Mutating a minibinder against 3-oxoacyl-ACP reductase

The target is a bacterial 3-oxoacyl-ACP reductase, with the sequence: MIERRYGKIINISSQAGRYASELAGPYYAAAKAGQLGFTRQLALKLGPYGIYVNAITPGVIISGPRVEKMWLTSTEKDRQEMVSKIPLRRLGMAEEIANVVVFLASDESSYITGVTIDVNGGRFMS

The binder starts as: MFINIILKDVLDRELVSRVVSELMEIREEHDNVEKVEVFIELGEDGEIRYSALVKERETGEVKPVEVVGSISEFISRIEEAAS

Predicted complex (target, then binder):
Amino acid sequence: MIERRYGKIINISSQAGRYASELAGPYYAAAKAGQLGFTRQLALKLGPYGIYVNAITPGVIISGPRVEKMWLTSTEKDRQEMVSKIPLRRLGMAEEIANVVVFLASDESSYITGVTIDVNGGRFMS
Amino acid sequence: MFINIILKDVLDRELVSRVVSELMEIREEHDNVEKVEVFIELGEDGEIRYSALVKERETGEVKPVEVVGSISEFISRIEEAAS
């Protein structure tokens, strides 16, 4: 497995918004902590080989047409309840996650490895 | 479902954006999948090579996918493996 991996490793974790309602509390905290530890350890081991290891934790994202349809058919009350918890007052788009993936895959991030980036409109701040 | 993306020599923004979008939608549709690990590389011949490992949550079964040159076929094959 490691012998096949070369260059850029980017992990996309669970969507915090969705899993938070089903996996709140200790499970969410443990999953986040595990992601941090895993990313850091791989970055430490693989850095000498020029392999970068980073992670992204998306917030609530309109990931495609199906999720968009679900969002648009929700009541105004449900939509407001969701976005009220997000500082940017909107859901993210899949393109906004992809932009971060591309950045982490590019030469513009050449001194970044071992980090986890929350891309969530400010919904969770550590 | 966890998504792990490994890129080698692939900087095509549109390709990466489409892969991320499609994988995130698959993640919403397939509760039975524990992890999708995706490998994308630009071969020396100029072809984009796609591979994935799709791990089923309950059984632990891992289904491999390998496709050359076609992102649409790659996504379709991942959806089949996730079914």
């Amino acid at each position: 497995m490691i012998e096949r991996r070369y260059g850029k490793i980017i992990n996309i974790s669970s969507q915090a918004g969705r899993y938070a309602s089903e996996l709140a509390g200790p499970y969410y905290a443990a999953a986040k902590a595990g992601q941090l530890g895993f990313t850091r350890q791989l970055a430490l081991k693989l850095g000498p080989y020029g392999i970068y290891v980073n992670a992204i934790t998306p917030g609530v994202i309109i990931s495609g047409p199906r999720v968009e349809k679900m969002w648009l058919t929700s009541t105004e009350k449900d939509r407001q309840e969701m976005v009220s918890k997000i500082p940017l007052r909107r859901l993210g788009m899949a393109e906004e996650i992809a932009n971060v993936v591309v950045f982490l895959a590019s030469d513009e991030s050449s001194y970044i490895t071992g980090v986890t980036i929350d891309v969530n409109g400010g919904r969770f701040m550590s | 479902m966890f998504i792990n993306i490994i890129l080698k020599d692939v900087l095509d923004r549109e390709l990466v954006s489409r892969v991320v979008s499609e994988l995130m939608e698959i993640r919403e549709e397939h509760d039975n999948v524990e992890k999708v690990e995706v490998f994308i590389e630009l071969g020396e011949d100029g072809e984009i090579r796609y591979s994935a490992l799709v791990k089923e949550r309950e059984t632990g079964e891992v289904k491999p996918v390998e496709v050359v040159g076609s992102i649409s076929e790659f996504i379709s094959r991942i959806e089949e493996a996730a079914s």

Every structure and binding outcome here is a computed prediction, and none has been measured.

The first design carries V20→G, M24→T and E37→Y, and its predicted binding is far weaker than that of the parent sequence, here the starting binder. No reliable binding mode emerges. In the parent's first helix, V20 rests against target I97, A98 and V101, and M24 against target P58, I61 and I97, while E37, on the second strand, has no lasting contact. Shrinking the helix residues probably strips away hydrophobic contact, and glycine also destabilizes helices, though no mutation is tested alone.

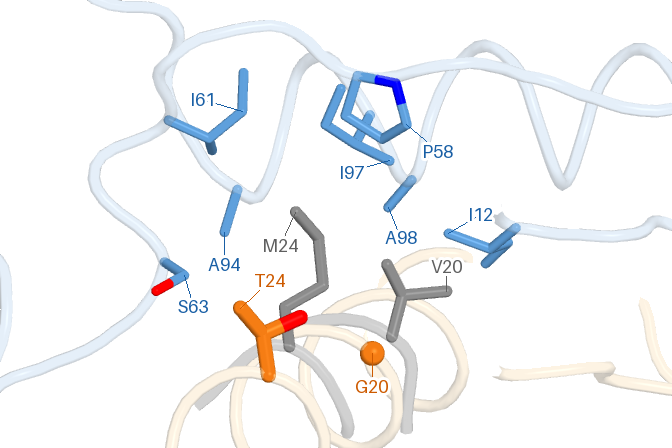
M24→T and V20→G near target I61, I97 and A98, with old side chains gray, new ones orange and target residues blue. Only one of the repeated predictions is pictured each time, with dashes for its possible hydrogen bonds; the text counts only contacts that most of the models share.

Consider R13→P with S21→E. Relative to the parent sequence, predicted affinity is greatly lowered, and the binder's placement becomes uncertain. Binder R13, in the first helix, had hydrogen-bonded to target N99 and touched V102, while S21 only grazed target S63 and A94. Proline cannot replace arginine's hydrogen bond and can distort a helix, but the glutamate may also contribute.

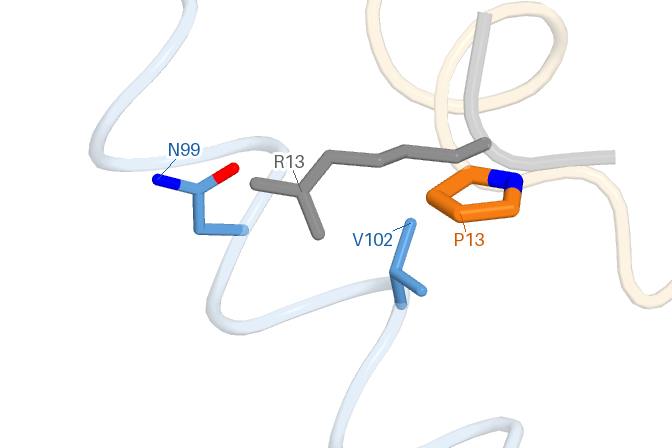
R13→P laid onto the parent's pose, beside target N99 and V102.

With R13→Y alone, the modelled interaction suffers badly. Again there is no dependable structure to replace the one in which arginine meets target N99 and V102. This mutation is isolated, so position 13 clearly matters to the prediction. A rigid, neutral ring presumably substitutes poorly for a flexible, positive side chain near acidic target residues.

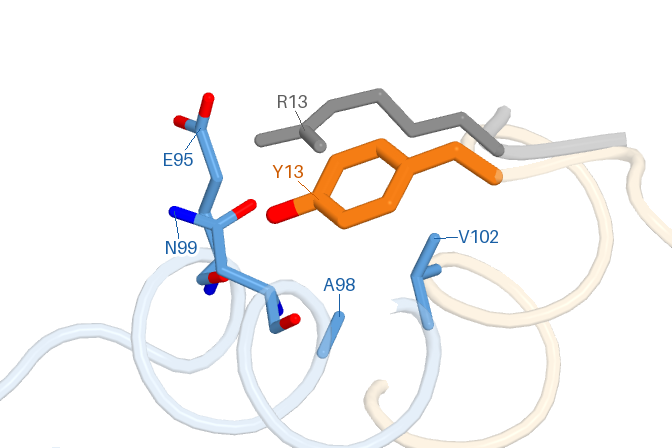
R13→Y laid onto the parent's pose, with target E95, A98, N99 and V102.

Next is the N4→A, E28→R design, whose predicted binding is on par with the parent's. Position 4, on the binder's first strand, only brushes target I10 and N11 before and after. In the helix, R28 lies against target V67, which glutamate scarcely reached. Binder L7 and E25 gain contacts, while R27 loses its hydrogen bond to the backbone of target S13. These changes may offset one another, and the parent stays.

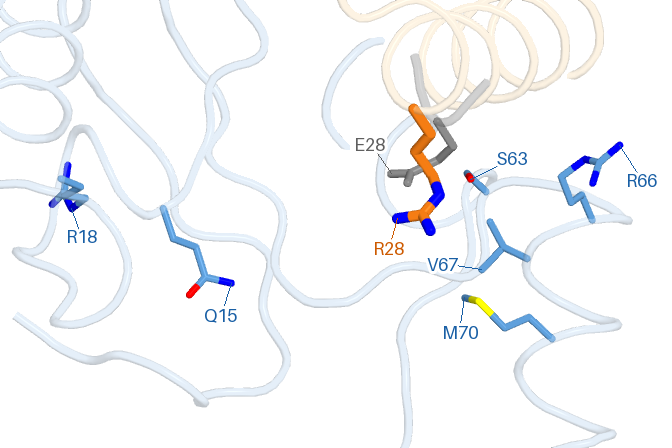
E28→R among target S63, R66 and V67.

Take I3→H, K8→P and R27→M together. Predicted affinity falls steeply, and no trustworthy complex forms. In the parent, binder I3 pairs its backbone with target I12 and nestles against it, K8 touches target Y6, and R27 contacts target S13 and S14. Histidine is more polar than isoleucine, proline disrupts strands, and methionine lacks arginine's hydrogen-bonding group. Any of these could be responsible.

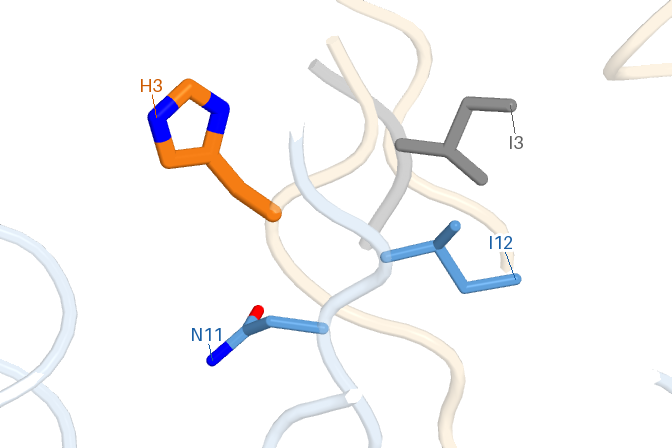
I3→H laid onto the parent's pose, next to target N11 and I12.

With E28→W, the modelled interaction is essentially unaffected. The large ring reaches target V67 and M70, and binder E25 gains hydrogen bonds to target S63 and G64, while R27 leaves target S14. Position 28 now accepts negative, positive and aromatic side chains, which suggests that extra contact here counts for little. The parent is kept.

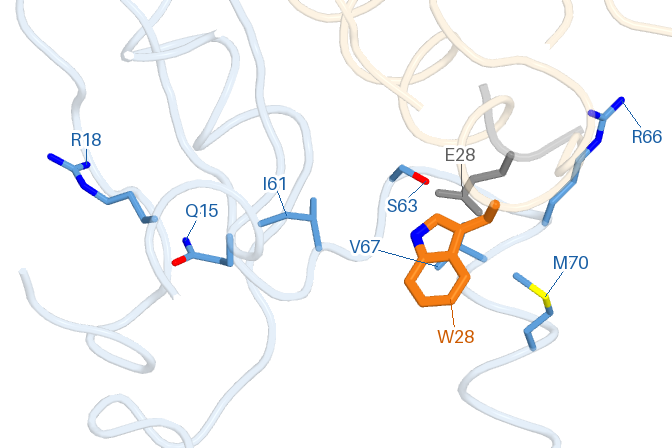
E28→W near target R66, V67 and M70.

For the design combining I5→K, L11→A and V16→R, predicted binding is much weaker than the parent's, with no settled placement. Binder I5 had paired its backbone with target I10, the loop residue L11 had skimmed target A105 and S106, and V16 had sat against target V101 and V102. A bulky, charged arginine facing these valines is a plausible cause, as is a charge introduced into the pairing strand.

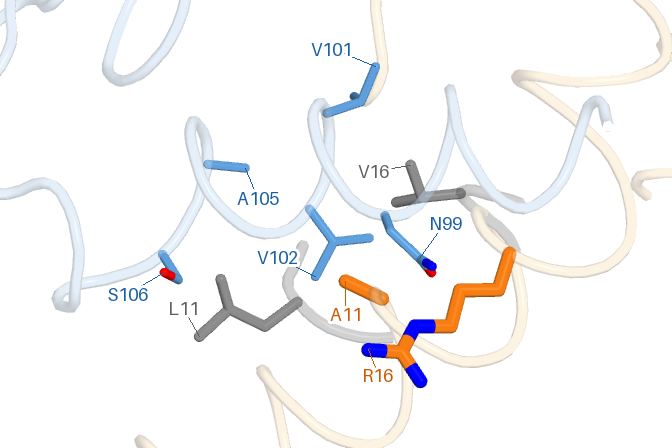
V16→R and L11→A laid onto the parent's pose, near target V101, V102, A105 and S106.

Now consider S17→F. Predicted affinity is raised relative to the parent. Serine, in the first helix, hardly reached target E95 and A98, whereas phenylalanine lies against both and against V102. The ring probably covers a largely nonpolar stretch of target helix that serine left open. Binder E28 also gains contact with target S63, and R13 loses its hydrogen bond to target N99, so that bond appears dispensable. This design becomes the parent sequence.

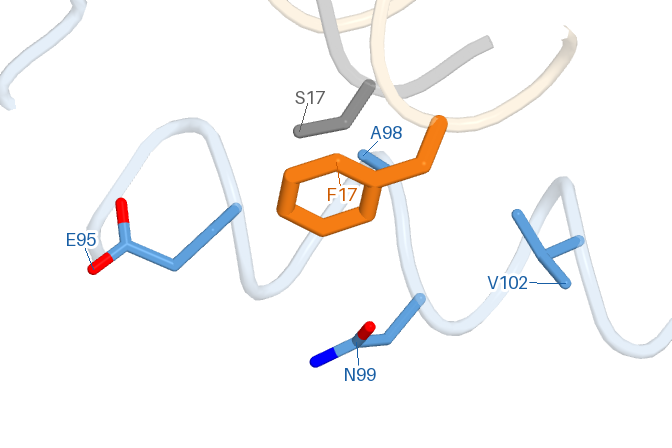
S17→F against target E95, A98 and V102.

With N4→V, L7→V and R13→E, the modelled interaction suffers severely. The binder shifts, so that position 7 pairs with target I10 and I12 instead of K8, while position 4 still makes only faint contact. Binder R13 had touched target V102 and, in this parent, formed a salt bridge with target E108. Glutamate instead lies against target F38, and binder F17 leaves target V102. Charge reversal near E108 may help displace the binder, although the strand mutations could too.

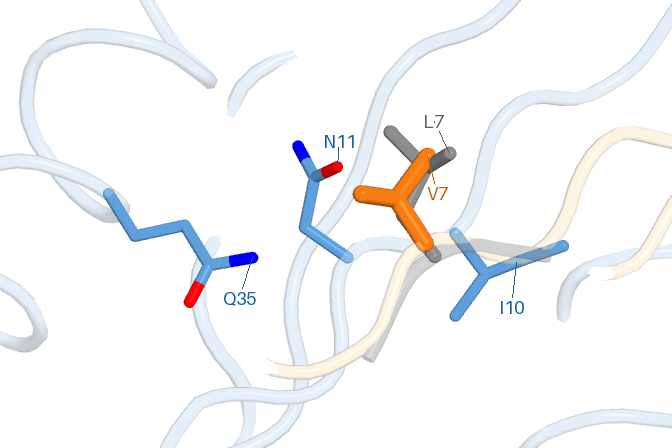
L7→V with the old binder laid onto the new pose, near target I10, N11 and Q35.

The design with N4→Q and E25→K is predicted to bind more strongly than its parent. Where asparagine only brushed the target strand, the longer glutamine contacts target I9 and hydrogen-bonds to N11. In the helix, position 25 goes from grazing the target's S63–P65 loop to lying against S63, with a hydrogen bond between their backbones. Binder R13 and E29 gain hydrogen bonds to target S106 and R66, while R27 loses its bond to target S13. Either mutation could supply the benefit, and both enter the parent sequence.

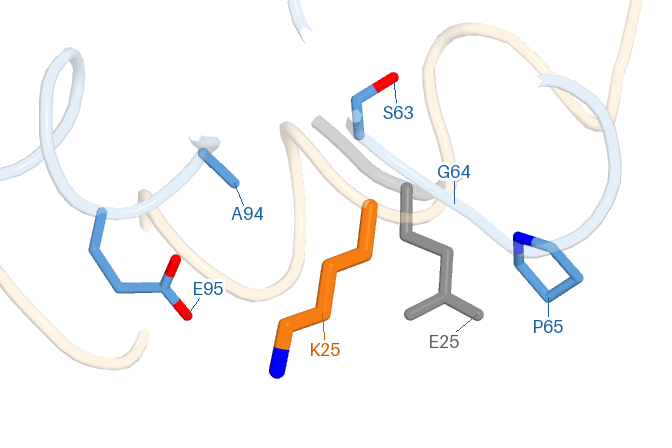
E25→K beside target S63, G64 and P65.

Consider D9→N, in the loop after the binder's first strand. Predicted affinity is neither raised nor lowered. Aspartate scarcely met target Y6, and asparagine is similarly distant from target R5 and Y6. Binder R27 regains its bond to target S13 as R13 loses its bond to target S106. Removing this peripheral charge seems to matter little, and the mutation is not kept.

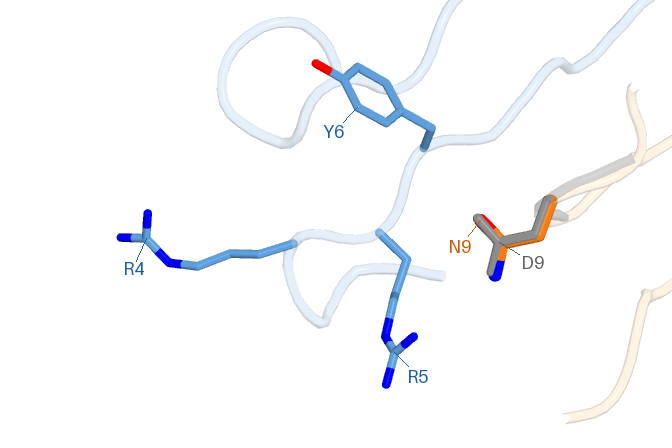
D9→N near target R4, R5 and Y6.

With Q4→M, L7→E and D9→E, the modelled interaction suffers greatly. The strand slips out of register: binder I3 and I5 lose their backbone bonds, and M4 pairs with target I10 in place of glutamine's contacts with I9 and N11. Position 7 abandons target K8 for a salt bridge with target R4, while position 9 still only skims target Y6. New contacts from binder K8 and L11 apparently cannot make up for the original pairing.

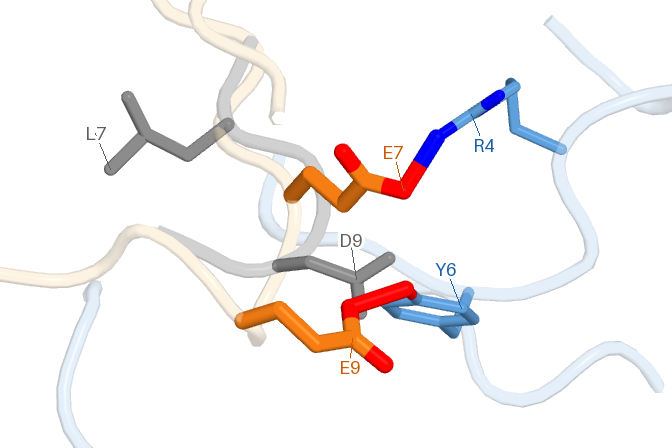
L7→E and D9→E with the old binder laid onto the new pose, near target R4 and Y6.

For I5→Y with M24→K, predicted binding is far weaker than the parent's, and the complex cannot be placed reliably. Binder I5 had paired with target I10, and M24 had sat among target I12, A94 and I97, with a backbone bond to S63. Lysine resembles methionine in length but would bring a charge into these nonpolar surroundings. That is a likely penalty, though tyrosine could also crowd the strand.

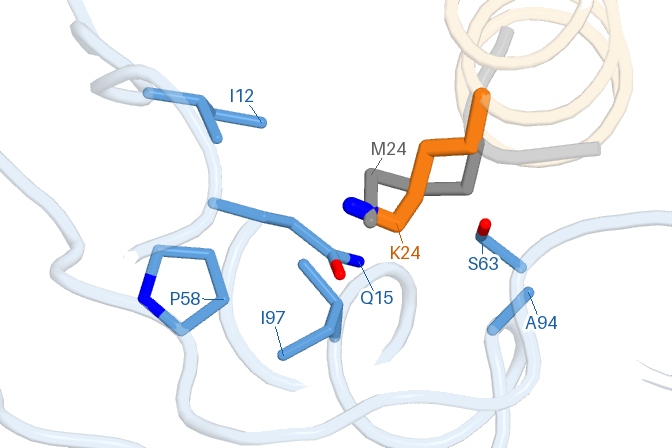
M24→K among target I12, S63, A94 and I97.

Take R13→K alone. Predicted affinity stays about level with the parent's. Lysine keeps the contact with target V102 and the salt bridge with E108, but lacks the hydrogen bond to S106, and binder R27 recovers its bond to target S13. Set beside the proline, tyrosine and glutamate designs, this suggests that a long, positive side chain matters more than any particular hydrogen bond. The parent retains arginine.

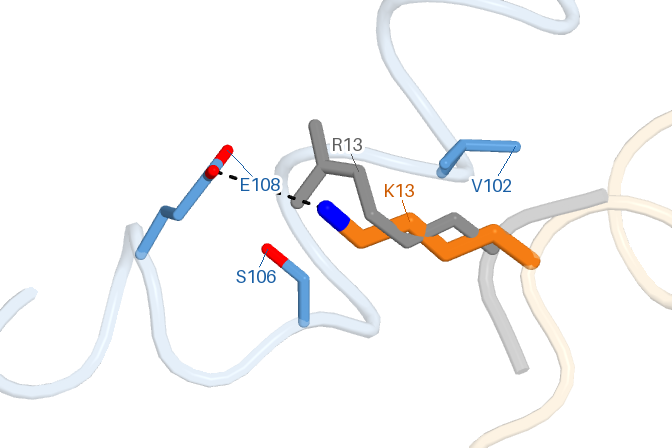
R13→K with target V102, S106 and E108.

With K25→F and E28→M, the modelled interaction is largely unchanged. Binder F25 still touches target S63, without the backbone bond, and M28 keeps glutamate's contacts with target R66 and V67. Binder D31 loses a salt bridge with target R66, while R27 again bonds to target S13. This end of the helix seems tolerant of varied chemistry, and neither mutation is carried forward.

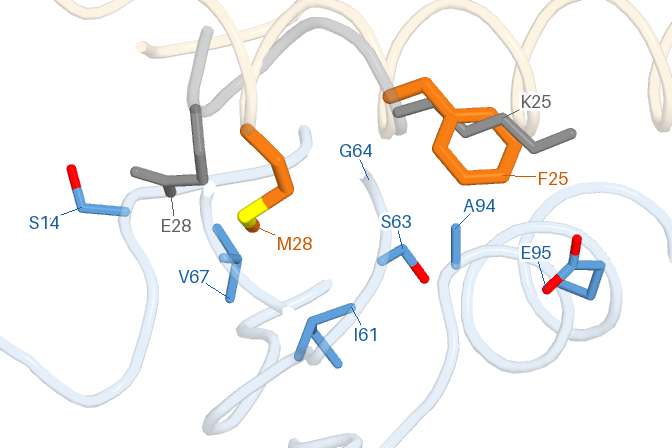
E28→M and K25→F near target S63, G64 and V67.

The design with D9→N, L11→K and S21→I has stronger predicted binding than its parent. Binder N9 now forms a backbone bond with target Y6, and K11 trades leucine's contact with Y6 for a salt bridge with target D107. I21 lies against target A94, E95 and A98, which serine hardly reached, and V20 gains contact with target I97. Binder R13 loses its links to target S106 and E108, K25 loosens from target S63, and K8 approaches the like-charged target R5.

Since D9→N alone made no difference, the new salt bridge and the fuller helix contact are the likelier causes, though they cannot be separated. All three mutations enter the parent sequence.

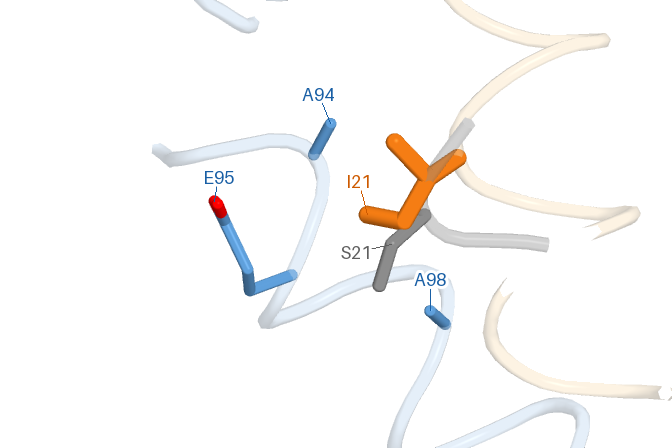
S21→I against target A94, E95 and A98.

Consider R27→H. Predicted affinity is about the same as the parent's. Arginine here only brushed target S13, S14 and P58, and histidine makes no persistent contact, so there is probably little to lose. Elsewhere, binder M1, M24 and K25 gain contacts while F2 and V20 lose some. The parent is unchanged.

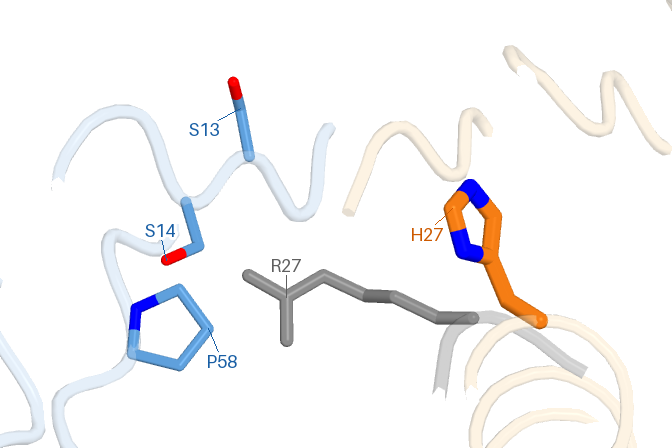
R27→H near target S13, S14 and P58.

The best design overall therefore carries N4→Q, D9→N, L11→K, S17→F, S21→I and E25→K. It is predicted to bind far better than the starting binder, with a confidently modelled interface.

Its sequence is: MFIQIILKNVKDRELVFRVVIELMKIREEHDNVEKVEVFIELGEDGEIRYSALVKERETGEVKPVEVVGSISEFISRIEEAAS

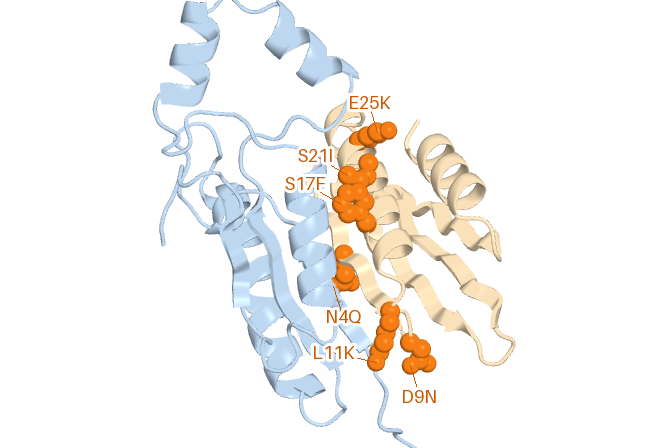
The final complex, with the target pale blue, the binder pale orange and side chains that differ from the start as orange spheres.

For this target, the predictions favor a paired strand alongside a hydrophobic helix face. Binder I3, I5 and L7 make backbone bonds to target I12, I10 and K8, and the favored designs keep these nonpolar residues and this register. Glutamine at position 4 can reach target N11. On the helix, binder positions 16, 17, 20, 21 and 24 suit nonpolar side chains that cover the target from A94 to V102, with phenylalanine at 17 the only gain traced to a single mutation.

At the edge, the predictions favor arginine or lysine at binder position 13, and lysine at 11 can pair with target D107. Positions 25, 27 and 28 are more permissive. Avoid tyrosine at 13. On the less certain evidence of combined mutations, also avoid proline at 8 or 13, glutamate at 13, charges at 5, 7, 16 or 24, and smaller side chains at 20 and 24.